Mutants of a three-helix minibinder against an SgcJ/EcaC family oxidoreductase

The target was an SgcJ/EcaC family oxidoreductase from Pseudomonadota, and the chain used here may be one domain of a longer protein. Structures and outcomes alike were computed, taken from a model's view of the interface, and nothing was measured in the laboratory.

Target sequence: MKRRVLAALPAGCWLAAVTVSPAAAQSDAVAEKAIRDALSRWTADFNARDSTRICDLFAPDLRYDFRGSPERDYNAMCNLLRQALSDRSRKFTYSFDIKEIIVSGDIAIVRLVWTSRVTQEGSSQAAETKEPGLDVFRLQPDGKWRIAHYMAYEAP

The site combined three kinds of surface. Target helices offered N75, A76, L80, Q83 and A84. Neighbouring strands offered F66, R90, F92, Y94, V118, T129, E131 and Y150, and loops added R67, S69, R72, D87, E154 and P156. The site was therefore greasy in the middle, around L80, A84 and F92, with charged residues of both signs about it.

The binder was a minibinder of 93 residues. Its helix 3 supplied most of the contacts, while helix 2 supplied E42, which was modelled in a salt bridge with the target's R90. Each mutant below is compared with the running best, which at the outset was the starting design.

Starting design: MTVEQVKQKLKEYKKNGVKKPLGEYSSEVQKLFKTLESLIKEYEAKKKKLQKLEKTAPGSKAYKKADGDALLVEMMVYQTANKLELQIEKENQ

Predicted structure:
Amino acid sequence: MKRRVLAALPAGCWLAAVTVSPAAAQSDAVAEKAIRDALSRWTADFNARDSTRICDLFAPDLRYDFRGSPERDYNAMCNLLRQALSDRSRKFTYSFDIKEIIVSGDIAIVRLVWTSRVTQEGSSQAAETKEPGLDVFRLQPDGKWRIAHYMAYEAP
Amino acid sequence: MTVEQVKQKLKEYKKNGVKKPLGEYSSEVQKLFKTLESLIKEYEAKKKKLQKLEKTAPGSKAYKKADGDALLVEMMVYQTANKLELQIEKENQ
């Protein structure tokens, strides 16, 4: 009976089914440049308080962790960013320092330090915070690199 | 660490001091402490508004705004708490 052999698909199919996404392989240099450009553009938009594309750095399926807070997603990130850019009592700015970029196909790991500054309206006081972290970028179907995961914390 | 845990730590510092009474620390510590108390109060107000909207209008534009507002202040609480702890540690040496 051939039916037992054909019906035994489940286990064998799983072992053989690792397929590489056809959206794959930009050269590492091209991917690295695209990622550096994405971070630079986002930072310029953030610092200019331009919210038009501020969520576009992040993948729709974003999951991220920041210190001991509950895991958060794309909607939480977008909500935070929109309020940071519309806050009339405070000015926020960012800069970044990339430590390394490791590209492997349609995934890239970026180790970096973000520096945030916050200044209260009507105050000369500015507070600066270093935020070391790790970003996982993925090449998206539209050809853009977006952050799909990250972890970060406030450095001393 | 949560905002509530930060709040409890500030209450302990006010009541019992750290290595010495809170008033014996520098003006920088005093300023950070006052700033942190203000941020915690702001967070609690924004969290209360968010909790109401979570029940009455989940997923709405108003809910999303309140969520972002609360998240923003929460970040500032943690940043300020970290600076306070570092400054206290520096002055205890």

1. The first mutant carried L39I. L39 sat on the binder's helix 2 and made only slight contact with the target's R90. With the swap in place, the interface with the target was plausibly much less stable, and the running best was kept. The model gave no trustworthy placement for I39, so there were no new contacts to read. Both side chains are nonpolar and equal in size, and the contacts do not explain so large a loss.

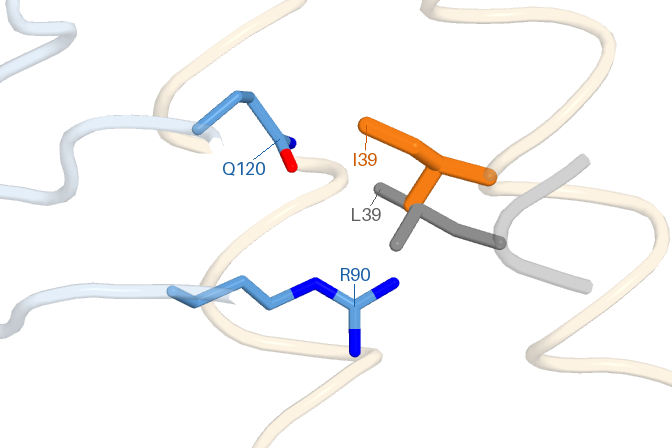
Close-up of L39I with the target's R90 and Q120; the old side chain is gray, the new one orange and the target's residues blue. Only one of the repeated predictions is pictured each time, with dashes for its possible hydrogen bonds; the text goes by what most predictions agree on, which may be fewer bonds.

2. The next mutant carried K65R/M75I, both on helix 3. K65 lay against the target's Q83, while M75 had light contact with L80, Y94, E131 and E154. For the binder carrying both swaps, association with the target was predicted to be strongly disfavored relative to the running best, which stayed unchanged. Neither new residue was placed with confidence. Since K65R keeps the positive charge and M75I stays nonpolar, the chemistry offers no clear reason, and the pair was not separated.

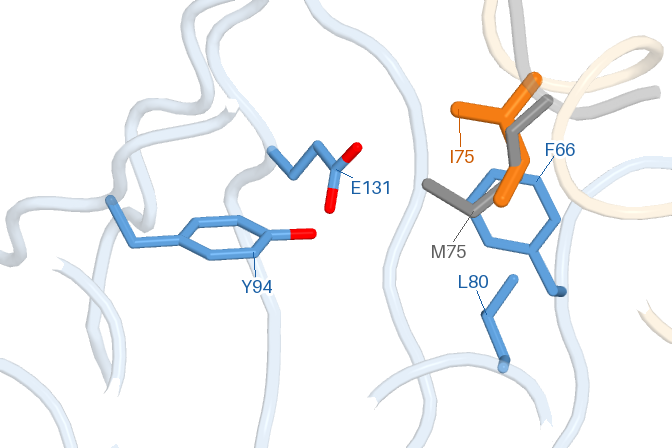
Close-up of M75I with the target's F66, L80, Y94 and E131.

3. K31Y changed a helix 2 lysine that only grazed the target's Q125. With this swap the binder was predicted to end up binding much like the running best, which was not replaced. Y31 held no lasting contact with the target, though N82 of the binder now lay against E154. Position 31 probably sits too far out for its side chain to matter much.

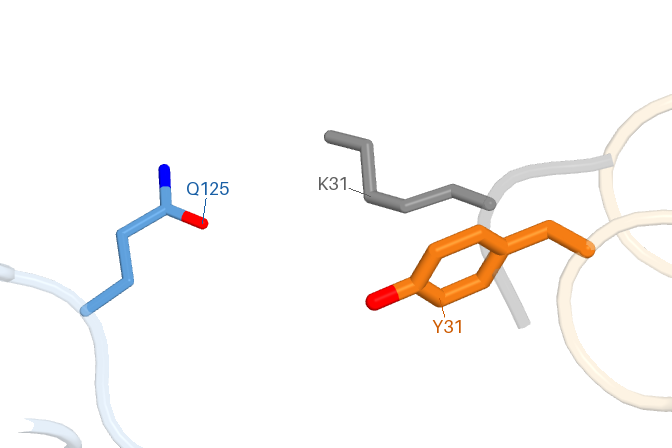
Close-up of K31Y with the target's Q125.

4. The mutant E42D/E74W altered two acidic residues. E42, on helix 2, formed the salt bridge with the target's R90, and E74, on helix 3, formed another with R72. Given both swaps, the binder would likely bind the target much worse, and the running best stood. No dependable pose emerged for either residue. Tryptophan carries no charge to answer R72, which may have contributed, but the two swaps were not tested apart.

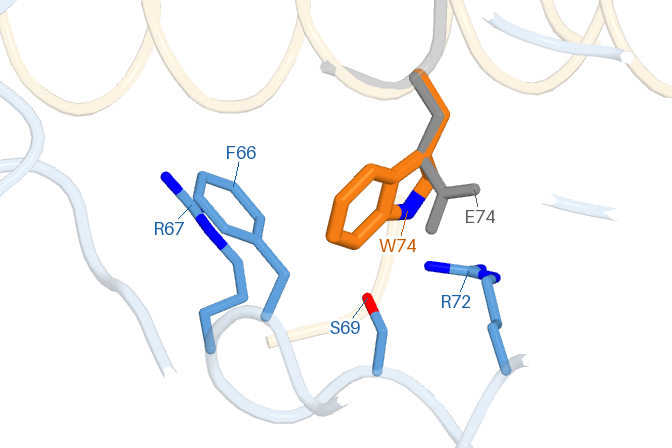
Close-up of E74W, laid onto the earlier design's pose, with the target's F66, R67, S69 and R72.

5. K64Q/D67E changed two helix 3 residues near the target's N79. K64 touched N79 lightly, and D67 was hydrogen-bonded to it. The interface with the target after these swaps was plausibly much more stable, and the mutant became the running best. E67 kept the hydrogen bond and Q64 kept its light touch. Elsewhere, L72 now also lay against Q83, and the N82 side chain bonded to the backbone of A155. Glutamate keeps the acidic group on a longer chain, which may suit N79, but the share of each swap is unknown.

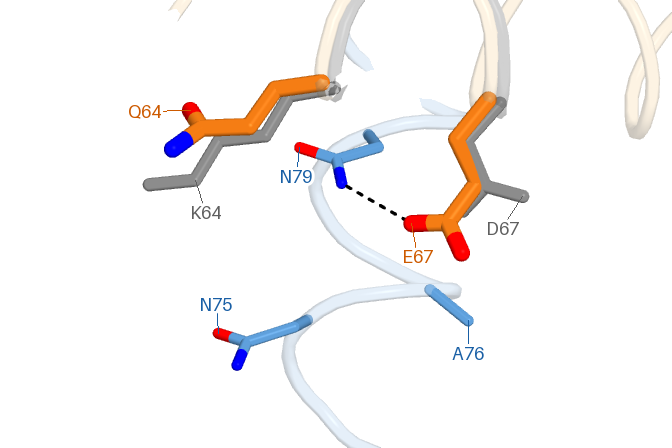
Close-up of D67E and K64Q with the target's N75, A76 and N79.

6. L72N replaced a helix 3 leucine that nestled among the target's L80, Q83, A84, D87 and F92. For the binder carrying this swap, association with the target was predicted to be strongly disfavored relative to the running best, which was retained. The model could not settle N72 against the target. A polar amide is probably a poor partner for the nonpolar surface of L80, A84 and F92.

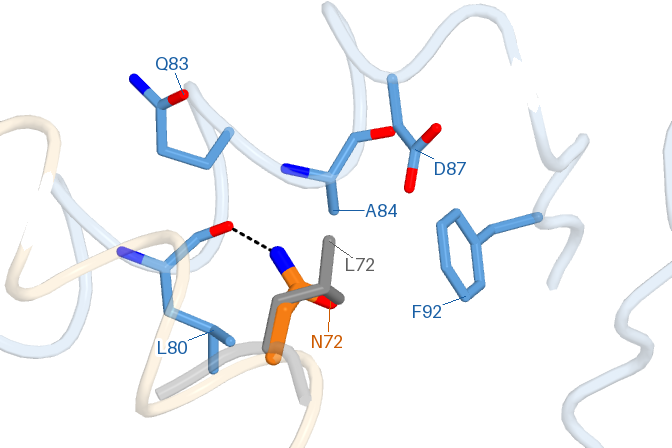
Close-up of L72N with the target's L80, Q83, A84, D87 and F92.

7. M75R placed a charged residue on helix 3 where methionine had only brushed the target's F66 and Y94. With this swap the binder was predicted to end up a stronger binder, and the mutant became the running best. R75 lay along F66, formed a salt bridge with E131 and hydrogen-bonded to Y150. The positive charge opposite E131 is the likely reason, and here a single swap accounted for the gain.

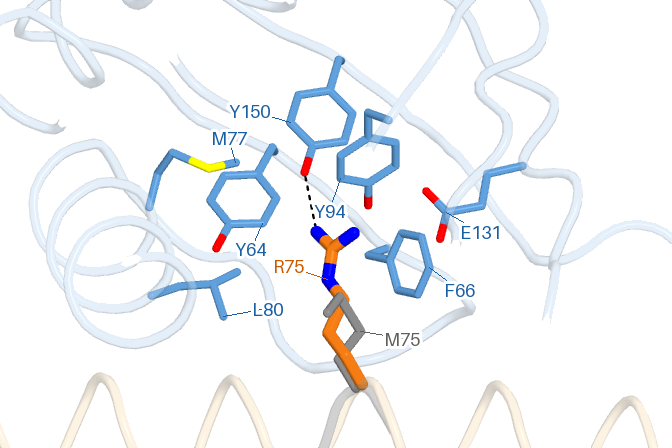
Close-up of M75R with the target's Y64, F66, M77, L80, Y94, E131 and Y150.

8. L72Y/Y78R changed two more helix 3 positions. L72 filled the patch formed by the target's L80, Q83, A84, D87 and F92, and Y78 had light contact with F66, R67, S69 and E154. Given these swaps, the binder would likely bind the target much worse, so the running best remained. Neither side chain found a reliable position. Tyrosine's larger, partly polar side chain may not suit the space that leucine filled, though Y78R could equally be to blame.

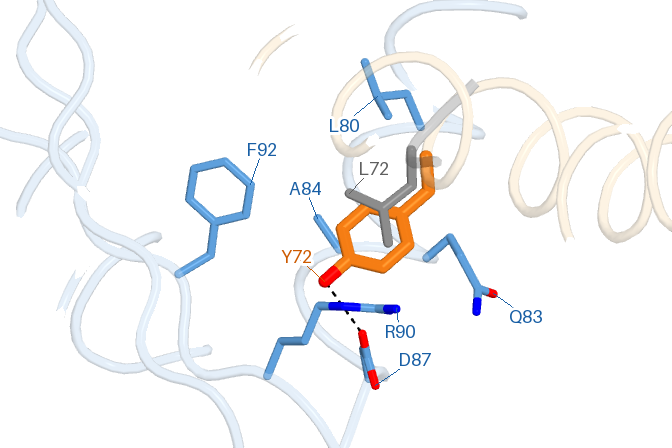
Close-up of L72Y with the target's L80, Q83, A84, D87, R90 and F92.

9. E42V/R75I replaced two charged residues with nonpolar ones. E42 paired with the target's R90, while R75 paired with E131, lay along F66 and hydrogen-bonded to Y150. The interface with the target after both swaps was plausibly much less stable, and the running best was held. No confident arrangement was found for V42 or I75. The mutant gave up the charges facing R90 and E131, a likely cause, though the cost of each is unknown.

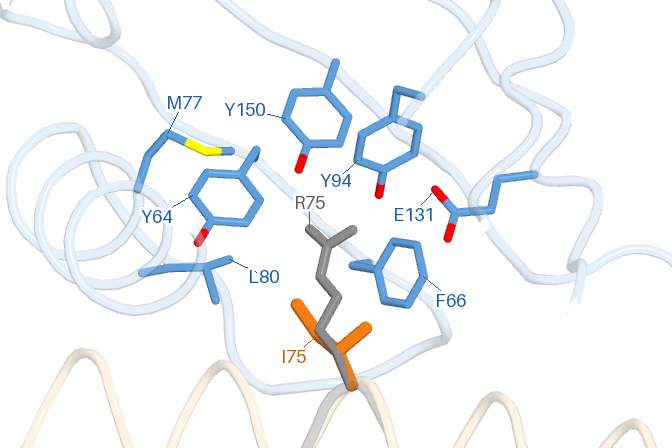
Close-up of R75I, laid onto the earlier design's pose, with the target's Y64, F66, M77, L80, Y94, E131 and Y150.

10. M76L/L86Y changed two nonpolar helix 3 residues. M76 rested on the target's R90 and F92, and L86 on P156. For the binder carrying both, association with the target was predicted to be favored over the running best, and the mutant took its place. L76 now met R90 and V118, Y86 stayed against P156, and K65 lay against Q83. An aromatic ring often sits well on proline, which may have helped, but the swaps were not separated.

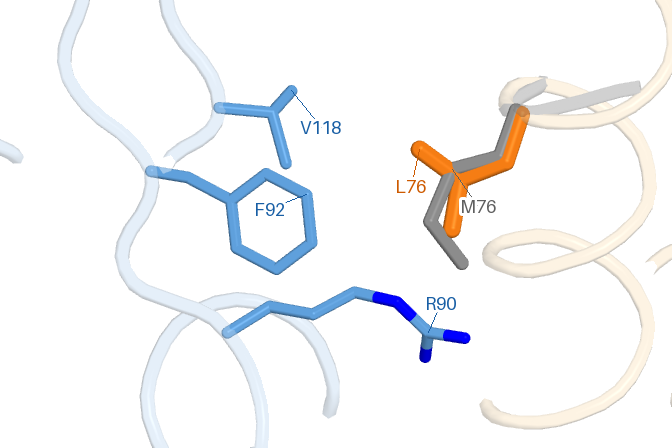
Close-up of M76L with the target's R90, F92 and V118.

11. L71Y/L72V altered neighbouring helix 3 leucines. L71 lay against the target's R72, A76 and L80, and L72 against L80, A84, D87 and F92. With these swaps the binder was predicted to end up a much weaker binder, and the running best did not change. Neither residue was given a credible pose. The mutant had a bulkier side chain at 71 and a shorter one at 72, so a poorer fit is plausible, with the blame unassigned.

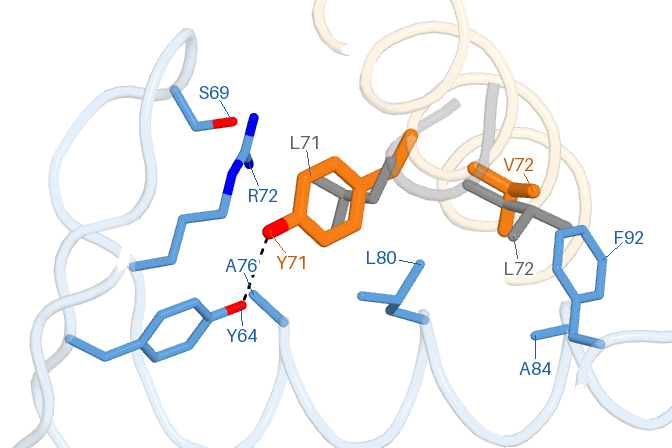
Close-up of L72V and L71Y with the target's Y64, S69, R72, A76, L80, A84 and F92.

12. E74Y removed the helix 3 glutamate that formed a salt bridge with the target's R72. Given this swap alone, the binder would likely bind the target worse, and the running best was kept. Y74 lay against G68 and S69, and its side chain hydrogen-bonded to the backbone of G68. Q79 gained contacts with E131 and E154, but R75 lost its bond to Y150 and L76 its contact with V118. The missing negative charge opposite R72 probably outweighed the new contacts.

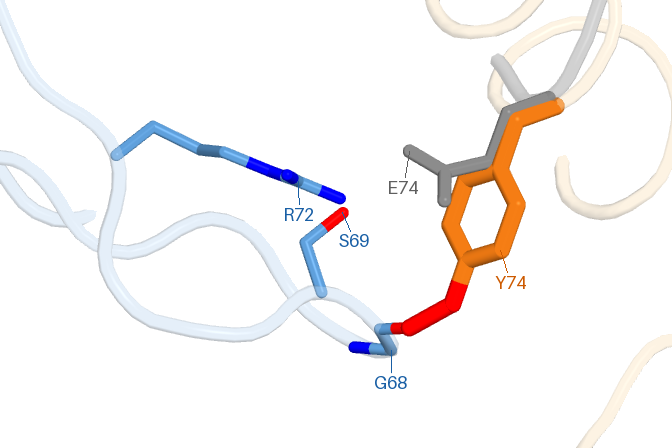
Close-up of E74Y with the target's G68, S69 and R72.

13. D69Y/L76W changed two helix 3 residues. D69 hydrogen-bonded to the target's Q83 and lay against it, and L76 met R90 and V118. The interface with the target after both swaps was plausibly much less stable, and the running best was unchanged. Y69 still leaned on Q83 but without the hydrogen bond, and W76 met R90 and F92 instead of V118. K65 also left Q83. The lost polar contact and the bulkier ring are both possible causes.

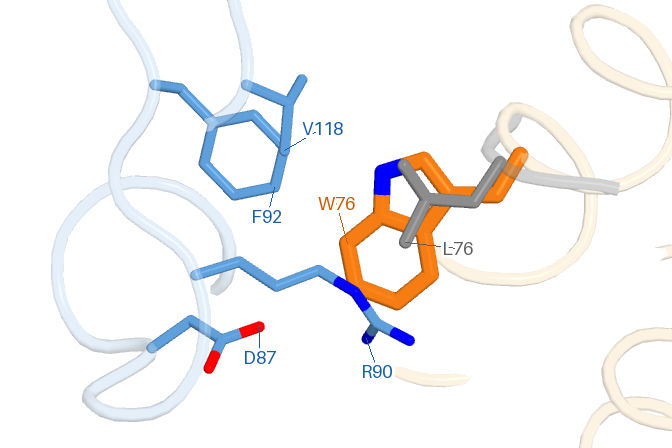
Close-up of L76W with the target's D87, R90, F92 and V118.

14. L71V/R75F came next on helix 3. L71 covered the target's R72, A76 and L80, while R75 lay along F66 and L80 and hydrogen-bonded to Y150. For the binder carrying both, association with the target was predicted to be strongly disfavored relative to the running best, which stayed in place. V71 lost A76, and F75 touched F66 and E131 without the bond to Y150. Q79 gained hydrogen bonds to S116 and E131. Phenylalanine has no charge to offer E131, a probable part of the loss.

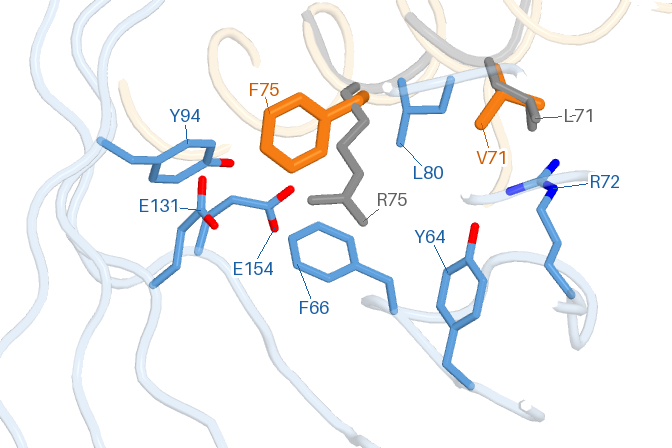
Close-up of R75F and L71V with the target's Y64, F66, R72, L80, Y94, E131 and E154.

15. L72W/L76Y put aromatic residues at two nonpolar helix 3 positions. L72 sat among the target's L80, A84, D87 and F92, and L76 against R90 and V118. With these swaps the binder was predicted to end up a much weaker binder, and the running best stood. The model offered no firm pose for either ring. Two larger side chains may have been too much for this surface, though neither was tested alone.

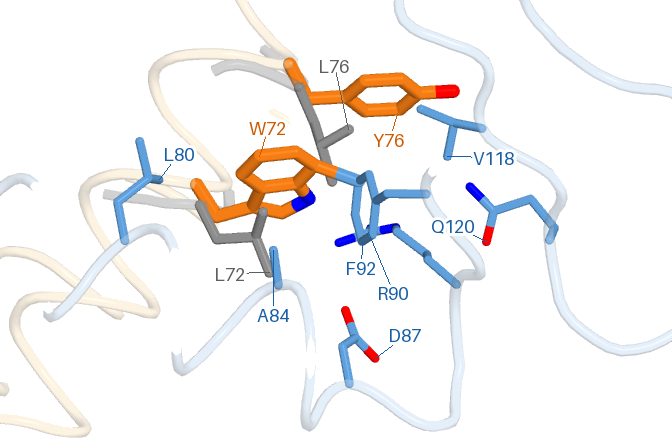
Close-up of L72W and L76Y with the target's L80, A84, D87, R90, F92, V118 and Q120.

16. L72M replaced the same helix 3 leucine, in contact with the target's L80, A84, D87 and F92, with methionine. Given this swap, the binder would likely bind the target no differently, and the running best was not replaced. M72 kept A84, D87 and F92 but lost L80, while Q79 gained a hydrogen bond to E131. Methionine is nonpolar and close to leucine in size, which probably explains the small effect.

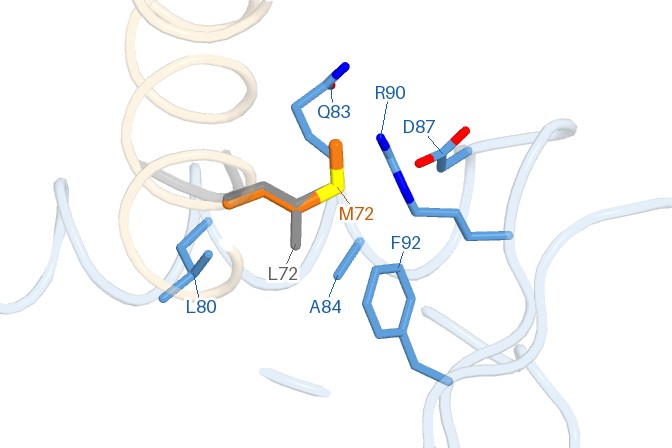
Close-up of L72M with the target's L80, Q83, A84, D87, R90 and F92.

The overall best was therefore the mutant from paragraph 10, which carried K64Q, D67E, M75R, M76L and L86Y relative to the starting design. It was predicted to bind much more strongly than that design.

Final design: MTVEQVKQKLKEYKKNGVKKPLGEYSSEVQKLFKTLESLIKEYEAKKKKLQKLEKTAPGSKAYQKAEGDALLVERLVYQTANKLEYQIEKENQ

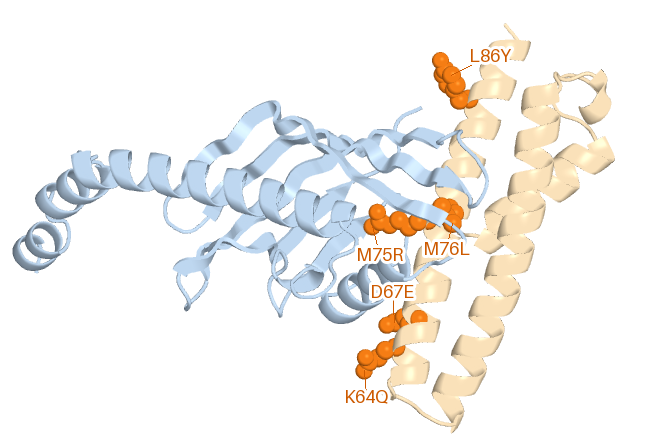
The whole final complex, with the target pale blue, the binder pale orange and the side chains that differ from the start as orange spheres.

Taken together, the predictions favored a binder whose helix 3 sets nonpolar side chains against the middle of the site and charged ones around it. Position 72 wants a nonpolar side chain of leucine's size, facing the target's L80, A84 and F92. Methionine was tolerated there and asparagine was not, while valine, tyrosine and tryptophan lost only in company with other swaps. Leucine also served best at 71, and leucine or methionine at 76, again with the alternatives tested only in pairs. Position 75 favors arginine, near the target's F66, E131 and Y150, and this gain was isolated.

An acidic residue suits position 74, opposite R72, since tyrosine alone was predicted to be weaker. Glutamate at 42, opposite R90, is best kept, though its two replacements were never tried alone. Glutamate at 67, near N79, and tyrosine at 86, on P156, came with favorable pairs and are reasonable choices rather than proven ones. What the predictions advise against is a polar amide in the greasy patch, the loss of charges that face charged target residues, and even the mild L39I swap, whose cost remains unexplained.